# Minibinder edits against a cyanobacterial BLUF domain protein

The target is a BLUF domain-containing protein from Cyanophyceae, possibly a single domain of it.

Target sequence: MGWVMGLYRMTYISRAVPGLGYNDLRDIMGKSEVNNSHVGLTGLLCFGNSIFLQILEGSRQAISHTYHRILQDPRHHSAEIIAFDPVLQREFVQWSMKLVQIDEDSPEKMRRLYLKYSGEVAFMPETMTPAQCLQFMIDIDPARSGVKV

Starting 72-residue minibinder: SDRLRMLIVYIRKRIRNAKKEGKDQEGLRALQELKQEAENASDEELEDLEERYEAISEAVERRAEERRRRAQ

This is the structural model for those sequences.
């Protein structure tokens, strides 16, 4: 019989251009939900402190093709792959986007999560290991936590 | 919804900036009213709130540009 393609997870960060506003984030959310569904990608995109942190799960080809499109988006720069590995199972049941607040308006729970997974009291994913990024993203996933930010 | 929560965050950001500048009371009042409505709204009202957010934001920027031109 034919081969079953492996399931992969990729984690990357990138930096938003100055002046990224509500309309930009709405556009990213709406287009990503449609596009990722079409190619079987699940995951979570976080935005805060002018940093994007995203996990994508799916086939290696779908992730790679999507990442090339992401690199061409002029609303961010300095993309860096943190990890890209085969995995046994998905951690995210759908693709979604979450806005992470990083000032005194953030819920106390979010502040504890930053300290739990990094040495900072703010959203600074560039200082996290791949495992810390993954566990942080699992903990804030709306489908699991039930706590909104 | 996530879009509604995101809109509320951006309304709050504009309110915070307007208070710091202290030069656009009309904009501040409009943003405060919009925030209150958004916090009590459902997703059915989201498109209307987004349109009003855009209109208020454009007016705020226009008045700020006018102030800069008068200072020349």
């Amino acid at each position: 019989m034919g081969w079953v393609m492996g399931l992969y997870r990729m984690t990357y960060i990138s930096r938003a251009v100055p002046g990224l506003g509500y309309n930009d984030l709405r556009d990213i959310m709406g287009k990503s939900e449609v596009n990722n569904s079409h190619v079987g990608l699940t995951g979570l995109l976080c935005f805060g402190n002018s940093i994007f942190l995203q996990i994508l799960e799916g086939s290696r080809q779908a992730i790679s093709h999507t990442y090339h499109r992401i690199l061409q988006d002029p609303r961010h720069h300095s993309a860096e792959i943190i990890a890209f590995d085969p995995v046994l199972q998905r951690e995210f049941v759908q693709w979604s986007m979450k806005l992470v607040q990083i000032d005194e308006d953030s819920p106390e729970k979010m502040r504890r999560l930053y300290l739990k997974y990094s040495g900072e009291v703010a959203f600074m994913p560039e200082t996290m290991t791949p495992a810390q990024c993954l566990q942080f993203m699992i903990d804030i996933d709306p489908a699991r936590s039930g706590v909104k930010v | 919804s996530d879009r509604l929560r995101m809109l509320i965050v951006y309304i709050r950001k504009r309110i915070r900036n307007a208070k710091k500048e202290g030069k656009d009371q009309e904009g501040l009042r409009a943003l405060q009213e919009l925030k209150q409505e958004a916090e009590n709204a459902s997703d059915e009202e989201l498109e209307d709130l987004e349109e009003r957010y855009e209109a208020i934001s454009e007016a705020v920027e226009r008045r700020a540009e006018e102030r800069r031109r008068r200072a020349q």

The target's site combines a helical face (Tyr22, Asn23, Leu25, Arg26, Met29), strand residues (Phe47, Gly48, Lys98, Leu99, Val100) and loop residues (Gly21, Gln101, Ile102, Asp105). The binder meets it with its first and third helices.

All structures and outcomes here come from computation, not experiment. Each mutant is built from and compared with the parent sequence, meaning the best design so far.

## Tyrosine 10 to glutamate

Per the model, this edit probably impairs recognition of the target severely. Tyr10, in the binder's first helix, rests against target Gly21, Tyr22 and Leu25, whereas the mutant cannot be placed reliably. A long, charged side chain may fit this patch poorly.

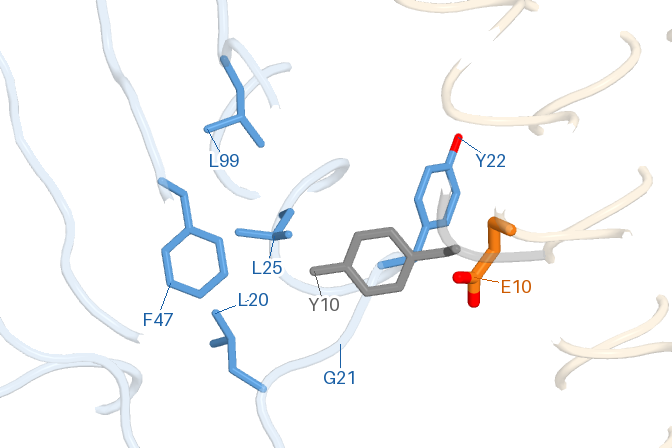
Tyrosine 10 to glutamate near target Gly21, Tyr22 and Leu25, with the old side chain gray, the new one orange and target residues blue. Each close-up shows one of several predicted models, with close polar atoms joined by dashes; the text goes by what most predictions agree on, which may be fewer bonds.

## Arginine 5 to lysine

Predicted engagement of the target by this mutant persists essentially unchanged. Arg5, also in the first helix, has no stable contact, and lysine only grazes target Val147. The swap keeps the positive charge and has little to disturb.

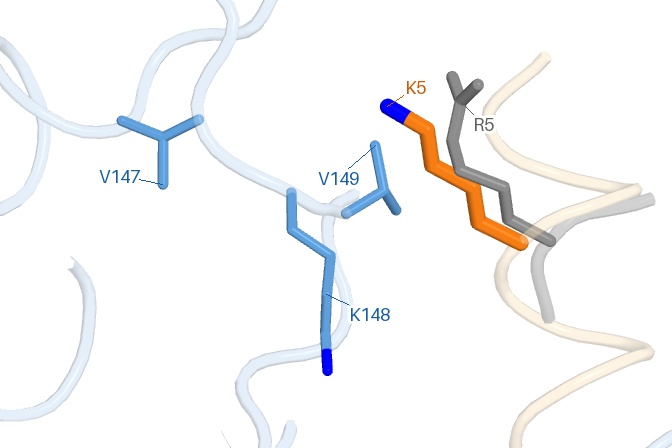
Arginine 5 to lysine with target Val147, Lys148 and Val149.

## Methionine 6 to tryptophan and valine 9 to arginine

With these first-helix edits in place, the target is predicted to be engaged better than by the parent sequence. Like methionine, Trp6 contacts target Tyr22, Met29 and Leu99, but it trades Leu25 and Arg26 for Met97 and Lys98. Arg9 keeps valine's contact with target Leu99, loses Gln101 and adds a hydrogen bond to the Leu99 backbone. Binder Lys13 also gains a salt bridge to target Asp103.

The broad ring and the new polar contacts could each help, so neither edit takes sole credit. Both enter the parent sequence.

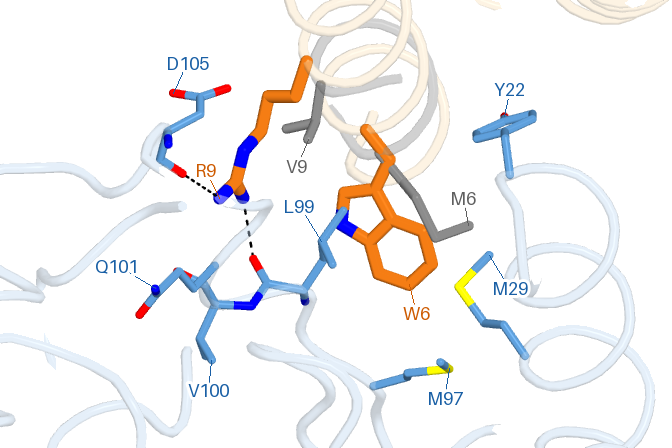
Methionine 6 to tryptophan and valine 9 to arginine near target Tyr22, Met29 and Leu99.

## Glutamate 54 to phenylalanine

The binder bearing this edit is expected to stick to the target far less well than the parent sequence. Glu54, in the third helix, hydrogen-bonds to target Asn23. A bulky phenyl ring cannot replace that bond, which may be why no dependable complex emerges.

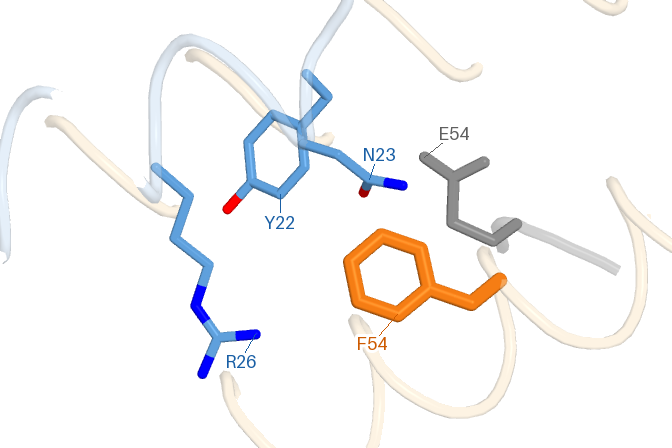
Glutamate 54 to phenylalanine with target Tyr22, Asn23 and Arg26.

## Tyrosine 10 to arginine and glutamate 47 to proline

The computed outcome for binding is a steep decline, leaving the binder's position uncertain. Binder Tyr10 now covers target Gly21, Tyr22, Leu25, Leu99 and Ile102, while binder Glu47 has no steady partner. Arginine may suit that largely nonpolar patch badly, or proline may distort the third helix.

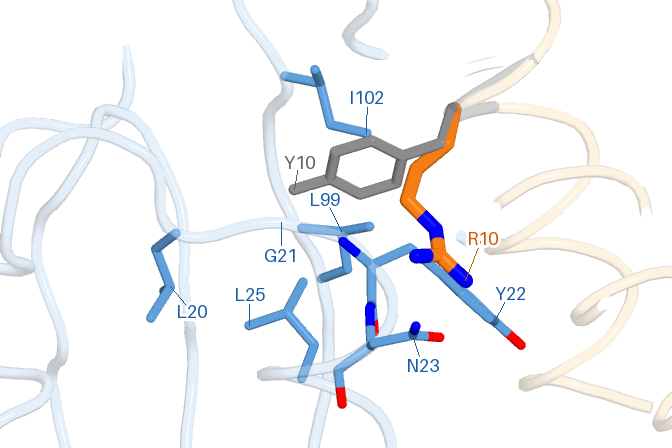
Tyrosine 10 to arginine, laid onto the earlier design's pose, near target Gly21, Tyr22 and Leu25.

## Tyrosine 10 to aspartate

Per the model, this edit probably enhances recognition of the target. Asp10 gives up tyrosine's contacts with target Leu25, Leu99 and Ile102, but stays against Gly21 and Tyr22 and hydrogen-bonds to the Tyr22 backbone. The binder shifts: its Trp6 leaves target Met29 and gains Phe47 and Val100, its Tyr53 meets target Asn23, and its Lys13 loses the salt bridge.

A short carboxylate is well suited to accepting a backbone hydrogen bond near the start of a helix. Glutamate may be too long for that geometry, although it was tried in a different parent sequence. Asp10 is carried forward.

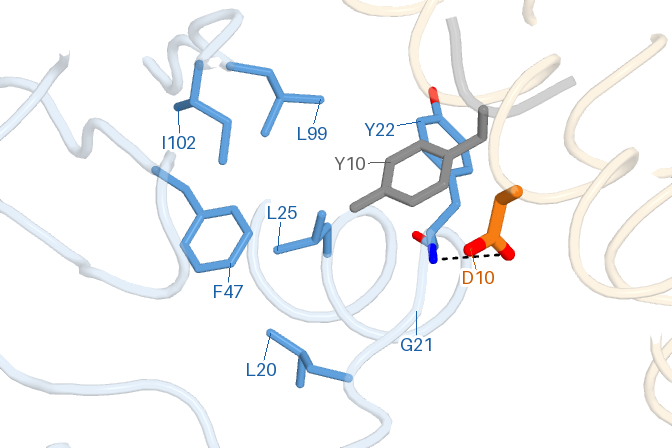
Tyrosine 10 to aspartate near target Gly21, Tyr22, Leu25 and Phe47.

## Glutamate 47 to lysine

This mutant's predicted engagement of the target holds about steady. Both side chains merely brush target Arg26, so the position is probably too peripheral for a charge reversal to matter.

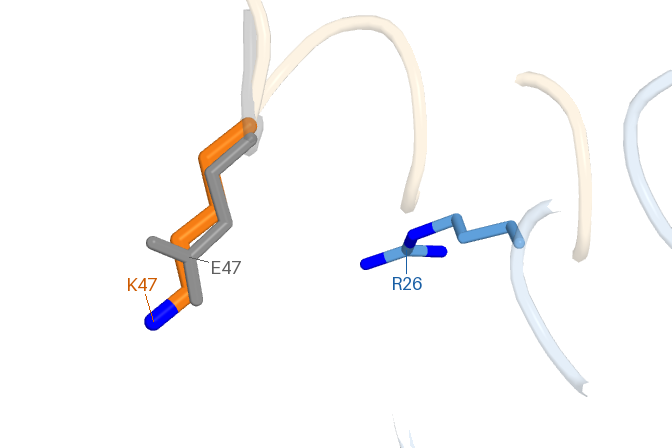
Glutamate 47 to lysine with target Arg26.

## Leucine 7 to arginine and glutamate 50 to leucine

With these edits in place, modelled engagement is far worse than for the parent sequence, and no credible arrangement is found. Binder Leu7 lies against target Tyr22. Glu50, in the third helix, touches and hydrogen-bonds to that tyrosine and forms a salt bridge with target Arg26. The mutant puts charge at a nonpolar contact and strips it from a polar one, and either could be responsible.

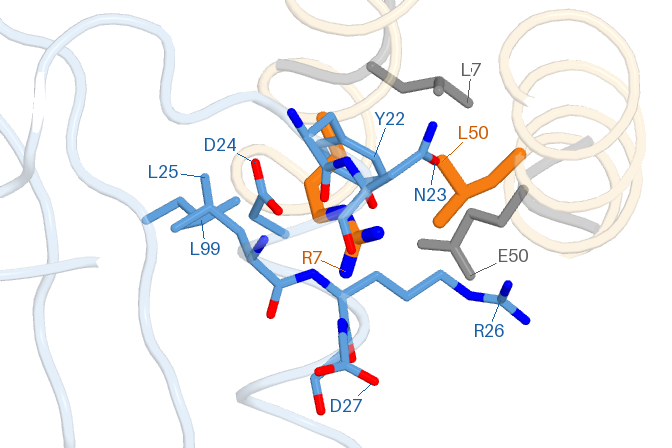
Leucine 7 to arginine and glutamate 50 to leucine, laid onto the earlier design's pose, near target Tyr22 and Arg26.

## Arginine 3 to tyrosine and glutamate 50 to methionine

The binder bearing this pair is predicted to stick much more weakly than the parent sequence. Arg3, early in the first helix, leans on target Met29, and methionine cannot reproduce binder Glu50's salt bridge. Losing that charge is a plausible cause, but the mutant has no reliable placement and the two effects cannot be separated.

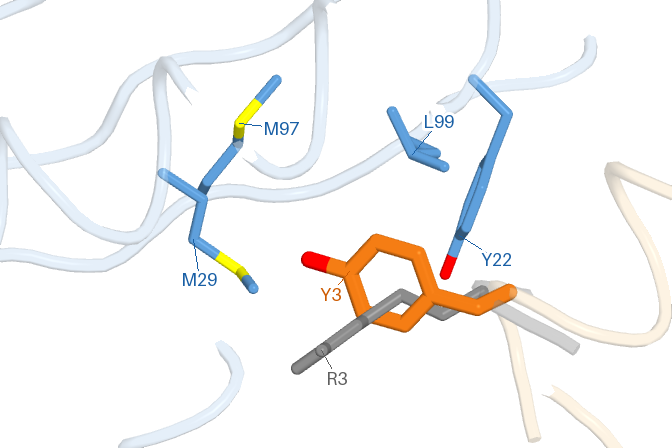
Arginine 3 to tyrosine near target Tyr22, Met29 and Leu99.

## Glutamate 50 to aspartate

The modelled outcome for binding is a decline. Aspartate retains the hydrogen bond to target Tyr22 and the salt bridge to Arg26, and binder Tyr53 gains contact with Tyr22. The contacts do not explain the loss, though the shorter side chain may reach its partners less comfortably.

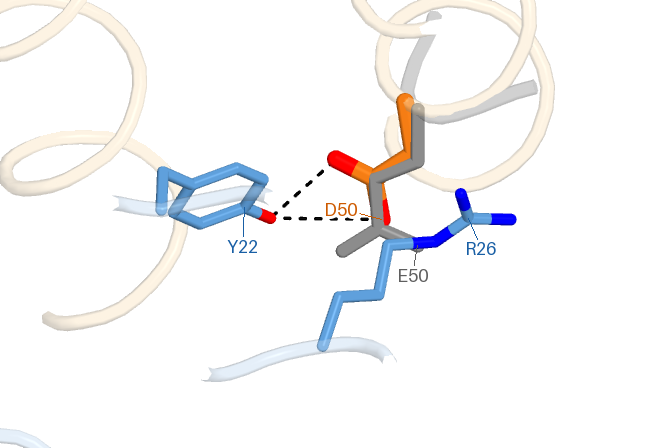
Glutamate 50 to aspartate with target Tyr22 and Arg26.

## Tryptophan 6 to glutamate

Per the model, this edit probably impairs recognition badly. Binder Trp6 sits among target Tyr22, Leu25, Phe47, Leu99 and Val100. Glutamate would bring less bulk and a charge to this hydrophobic pocket, consistent with the lack of a convincing complex.

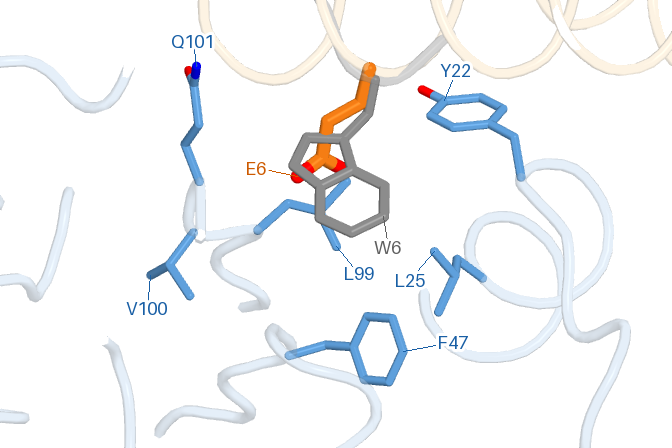
Tryptophan 6 to glutamate, laid onto the earlier design's pose, near target Tyr22, Phe47 and Leu99.

## Tryptophan 6 to valine and glutamate 54 to serine

Predicted engagement by this mutant wanes sharply. Val6 still touches target Tyr22 and Leu99 but loses tryptophan's reach to Leu25, Phe47 and Val100. Binder Glu54 now rests on target Asn23 and forms a salt bridge with Arg26, whereas serine only skims both. Either shortened side chain could account for the drop.

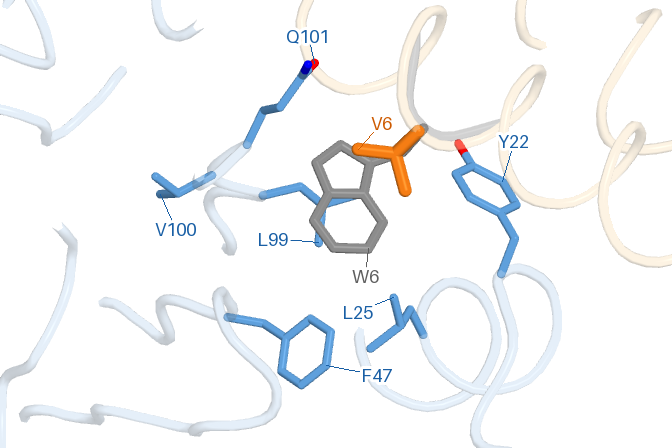
Tryptophan 6 to valine near target Tyr22, Leu25, Phe47 and Leu99.

## Arginine 3 to valine and tryptophan 6 to leucine

With these edits in place, the target is predicted to be engaged far worse than by the parent sequence, in no well-defined orientation. Leucine is hydrophobic but may underfill the pocket that binder Trp6 occupies. Valine may also lose binder Arg3's contact with target Met29, so the cause remains open.

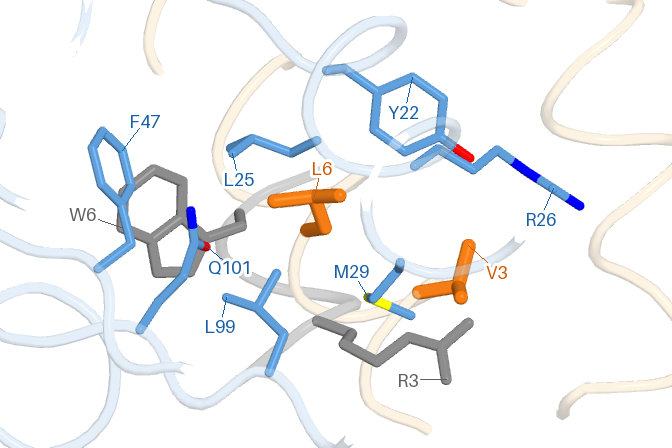
Arginine 3 to valine and tryptophan 6 to leucine near target Tyr22, Met29 and Leu99.

## Glutamate 47 to tryptophan

The binder bearing this edit is expected to stick about as well as the parent sequence. Like glutamate, the ring makes only glancing contact with target Arg26. Binder Glu51 gains a salt bridge to that arginine, without clear benefit.

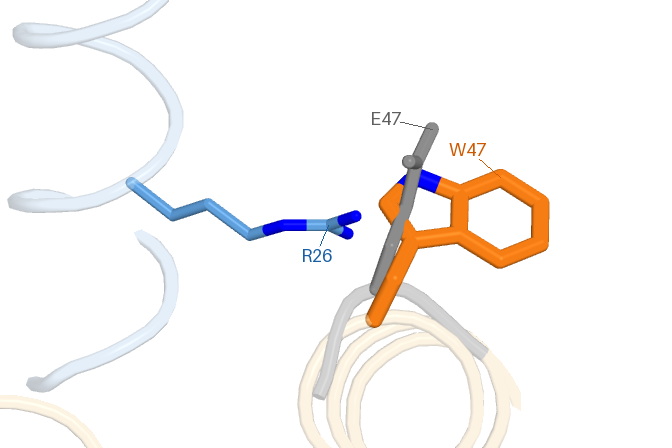
Glutamate 47 to tryptophan with target Arg26.

## Tryptophan 6 to asparagine

The computed outcome for binding is a large decline, with no trustworthy placement. Asparagine is small and polar, and probably cannot replace the ring's packing against target Tyr22, Phe47 and Leu99. Because it is neutral, unwanted charge cannot explain every loss at this position.

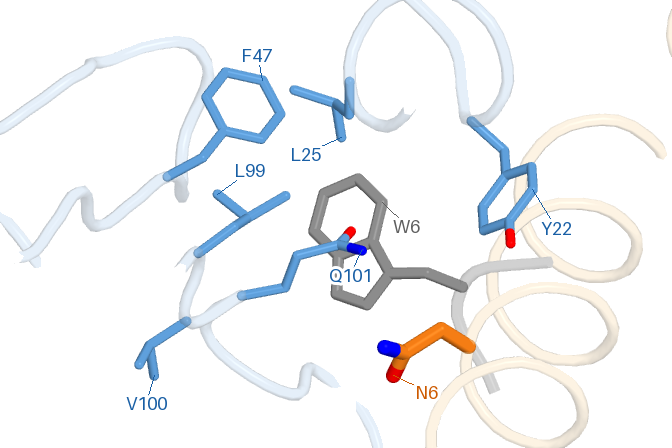
Tryptophan 6 to asparagine near target Tyr22, Phe47 and Leu99.

## Glutamate 50 to glutamine

Per the model, this edit probably impairs recognition severely, and the complex becomes uncertain. Glutamine matches glutamate's length and could still hydrogen-bond to target Tyr22, but cannot form the salt bridge with Arg26. Given aspartate's milder loss, charge appears to matter most here, and reach second.

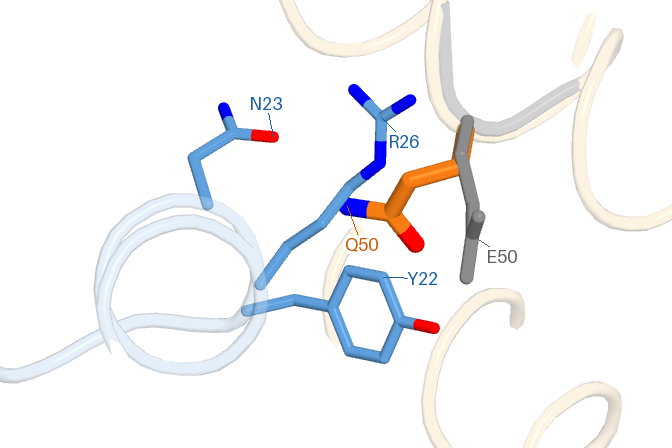
Glutamate 50 to glutamine, laid onto the earlier design's pose, with target Tyr22, Asn23 and Arg26.

## Arginine 5 to tyrosine

Predicted engagement of the target by this mutant intensifies. In the parent sequence, binder Arg5 now hydrogen-bonds to target Gln101. Tyrosine instead lies against Gln101 and Asp105 and hydrogen-bonds to Asp105. Binder Asp2 gains contact with target Leu99 and a hydrogen bond to Gln101, while binder Trp6 exchanges target Leu25 for Ile102. A ring with a polar tip seems to suit this loop, offering both packing and a hydrogen bond. The edit is kept.

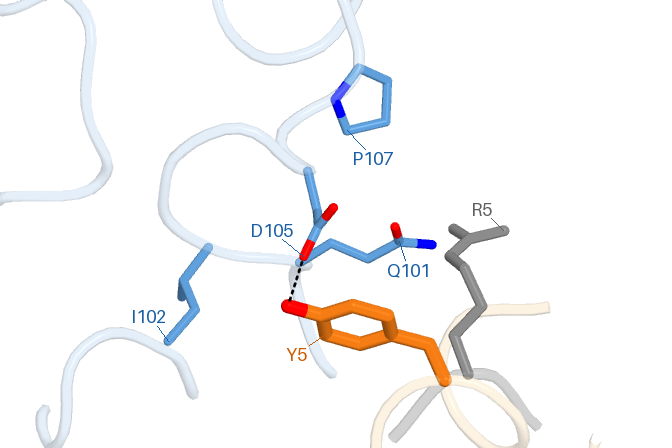
Arginine 5 to tyrosine with target Gln101, Ile102 and Asp105.

## What the target wants from a binder

The best design carries Tyr5, Trp6, Arg9 and Asp10. It has a confidently modelled interface and is predicted to bind far better than the starting design.

Final sequence: SDRLYWLIRDIRKRIRNAKKEGKDQEGLRALQELKQEAENASDEELEDLEERYEAISEAVERRAEERRRRAQ

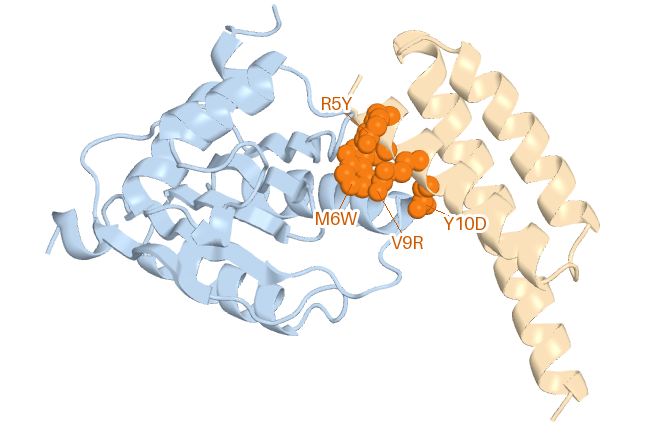
The whole final complex, with the target pale blue, the binder pale orange and side chains that differ from the start as orange spheres.

On the binder's first helix, the predictions favor tryptophan at position 6, which ends up among target Tyr22, Phe47, Leu99 and Ile102 and hydrogen-bonds to the Val100 backbone. They also favor aspartate at 10 for the target's Tyr22 backbone and tyrosine at 5 for its Gln101–Asp105 loop. Binder Arg9, Arg3 and Leu7 touch target Ile102, Met29 and Tyr22 respectively, but none is edited alone, so their individual worth is unresolved.

On the third helix, the predictions favor glutamate at 50, linking target Tyr22 and Arg26, and keeping glutamate at 54 beside target Asn23 and Arg26. Position 47 tolerates lysine or tryptophan without gain. They argue against small or charged side chains at 6, long charged ones at 10, neutral or shorter ones at 50, and phenylalanine at 54.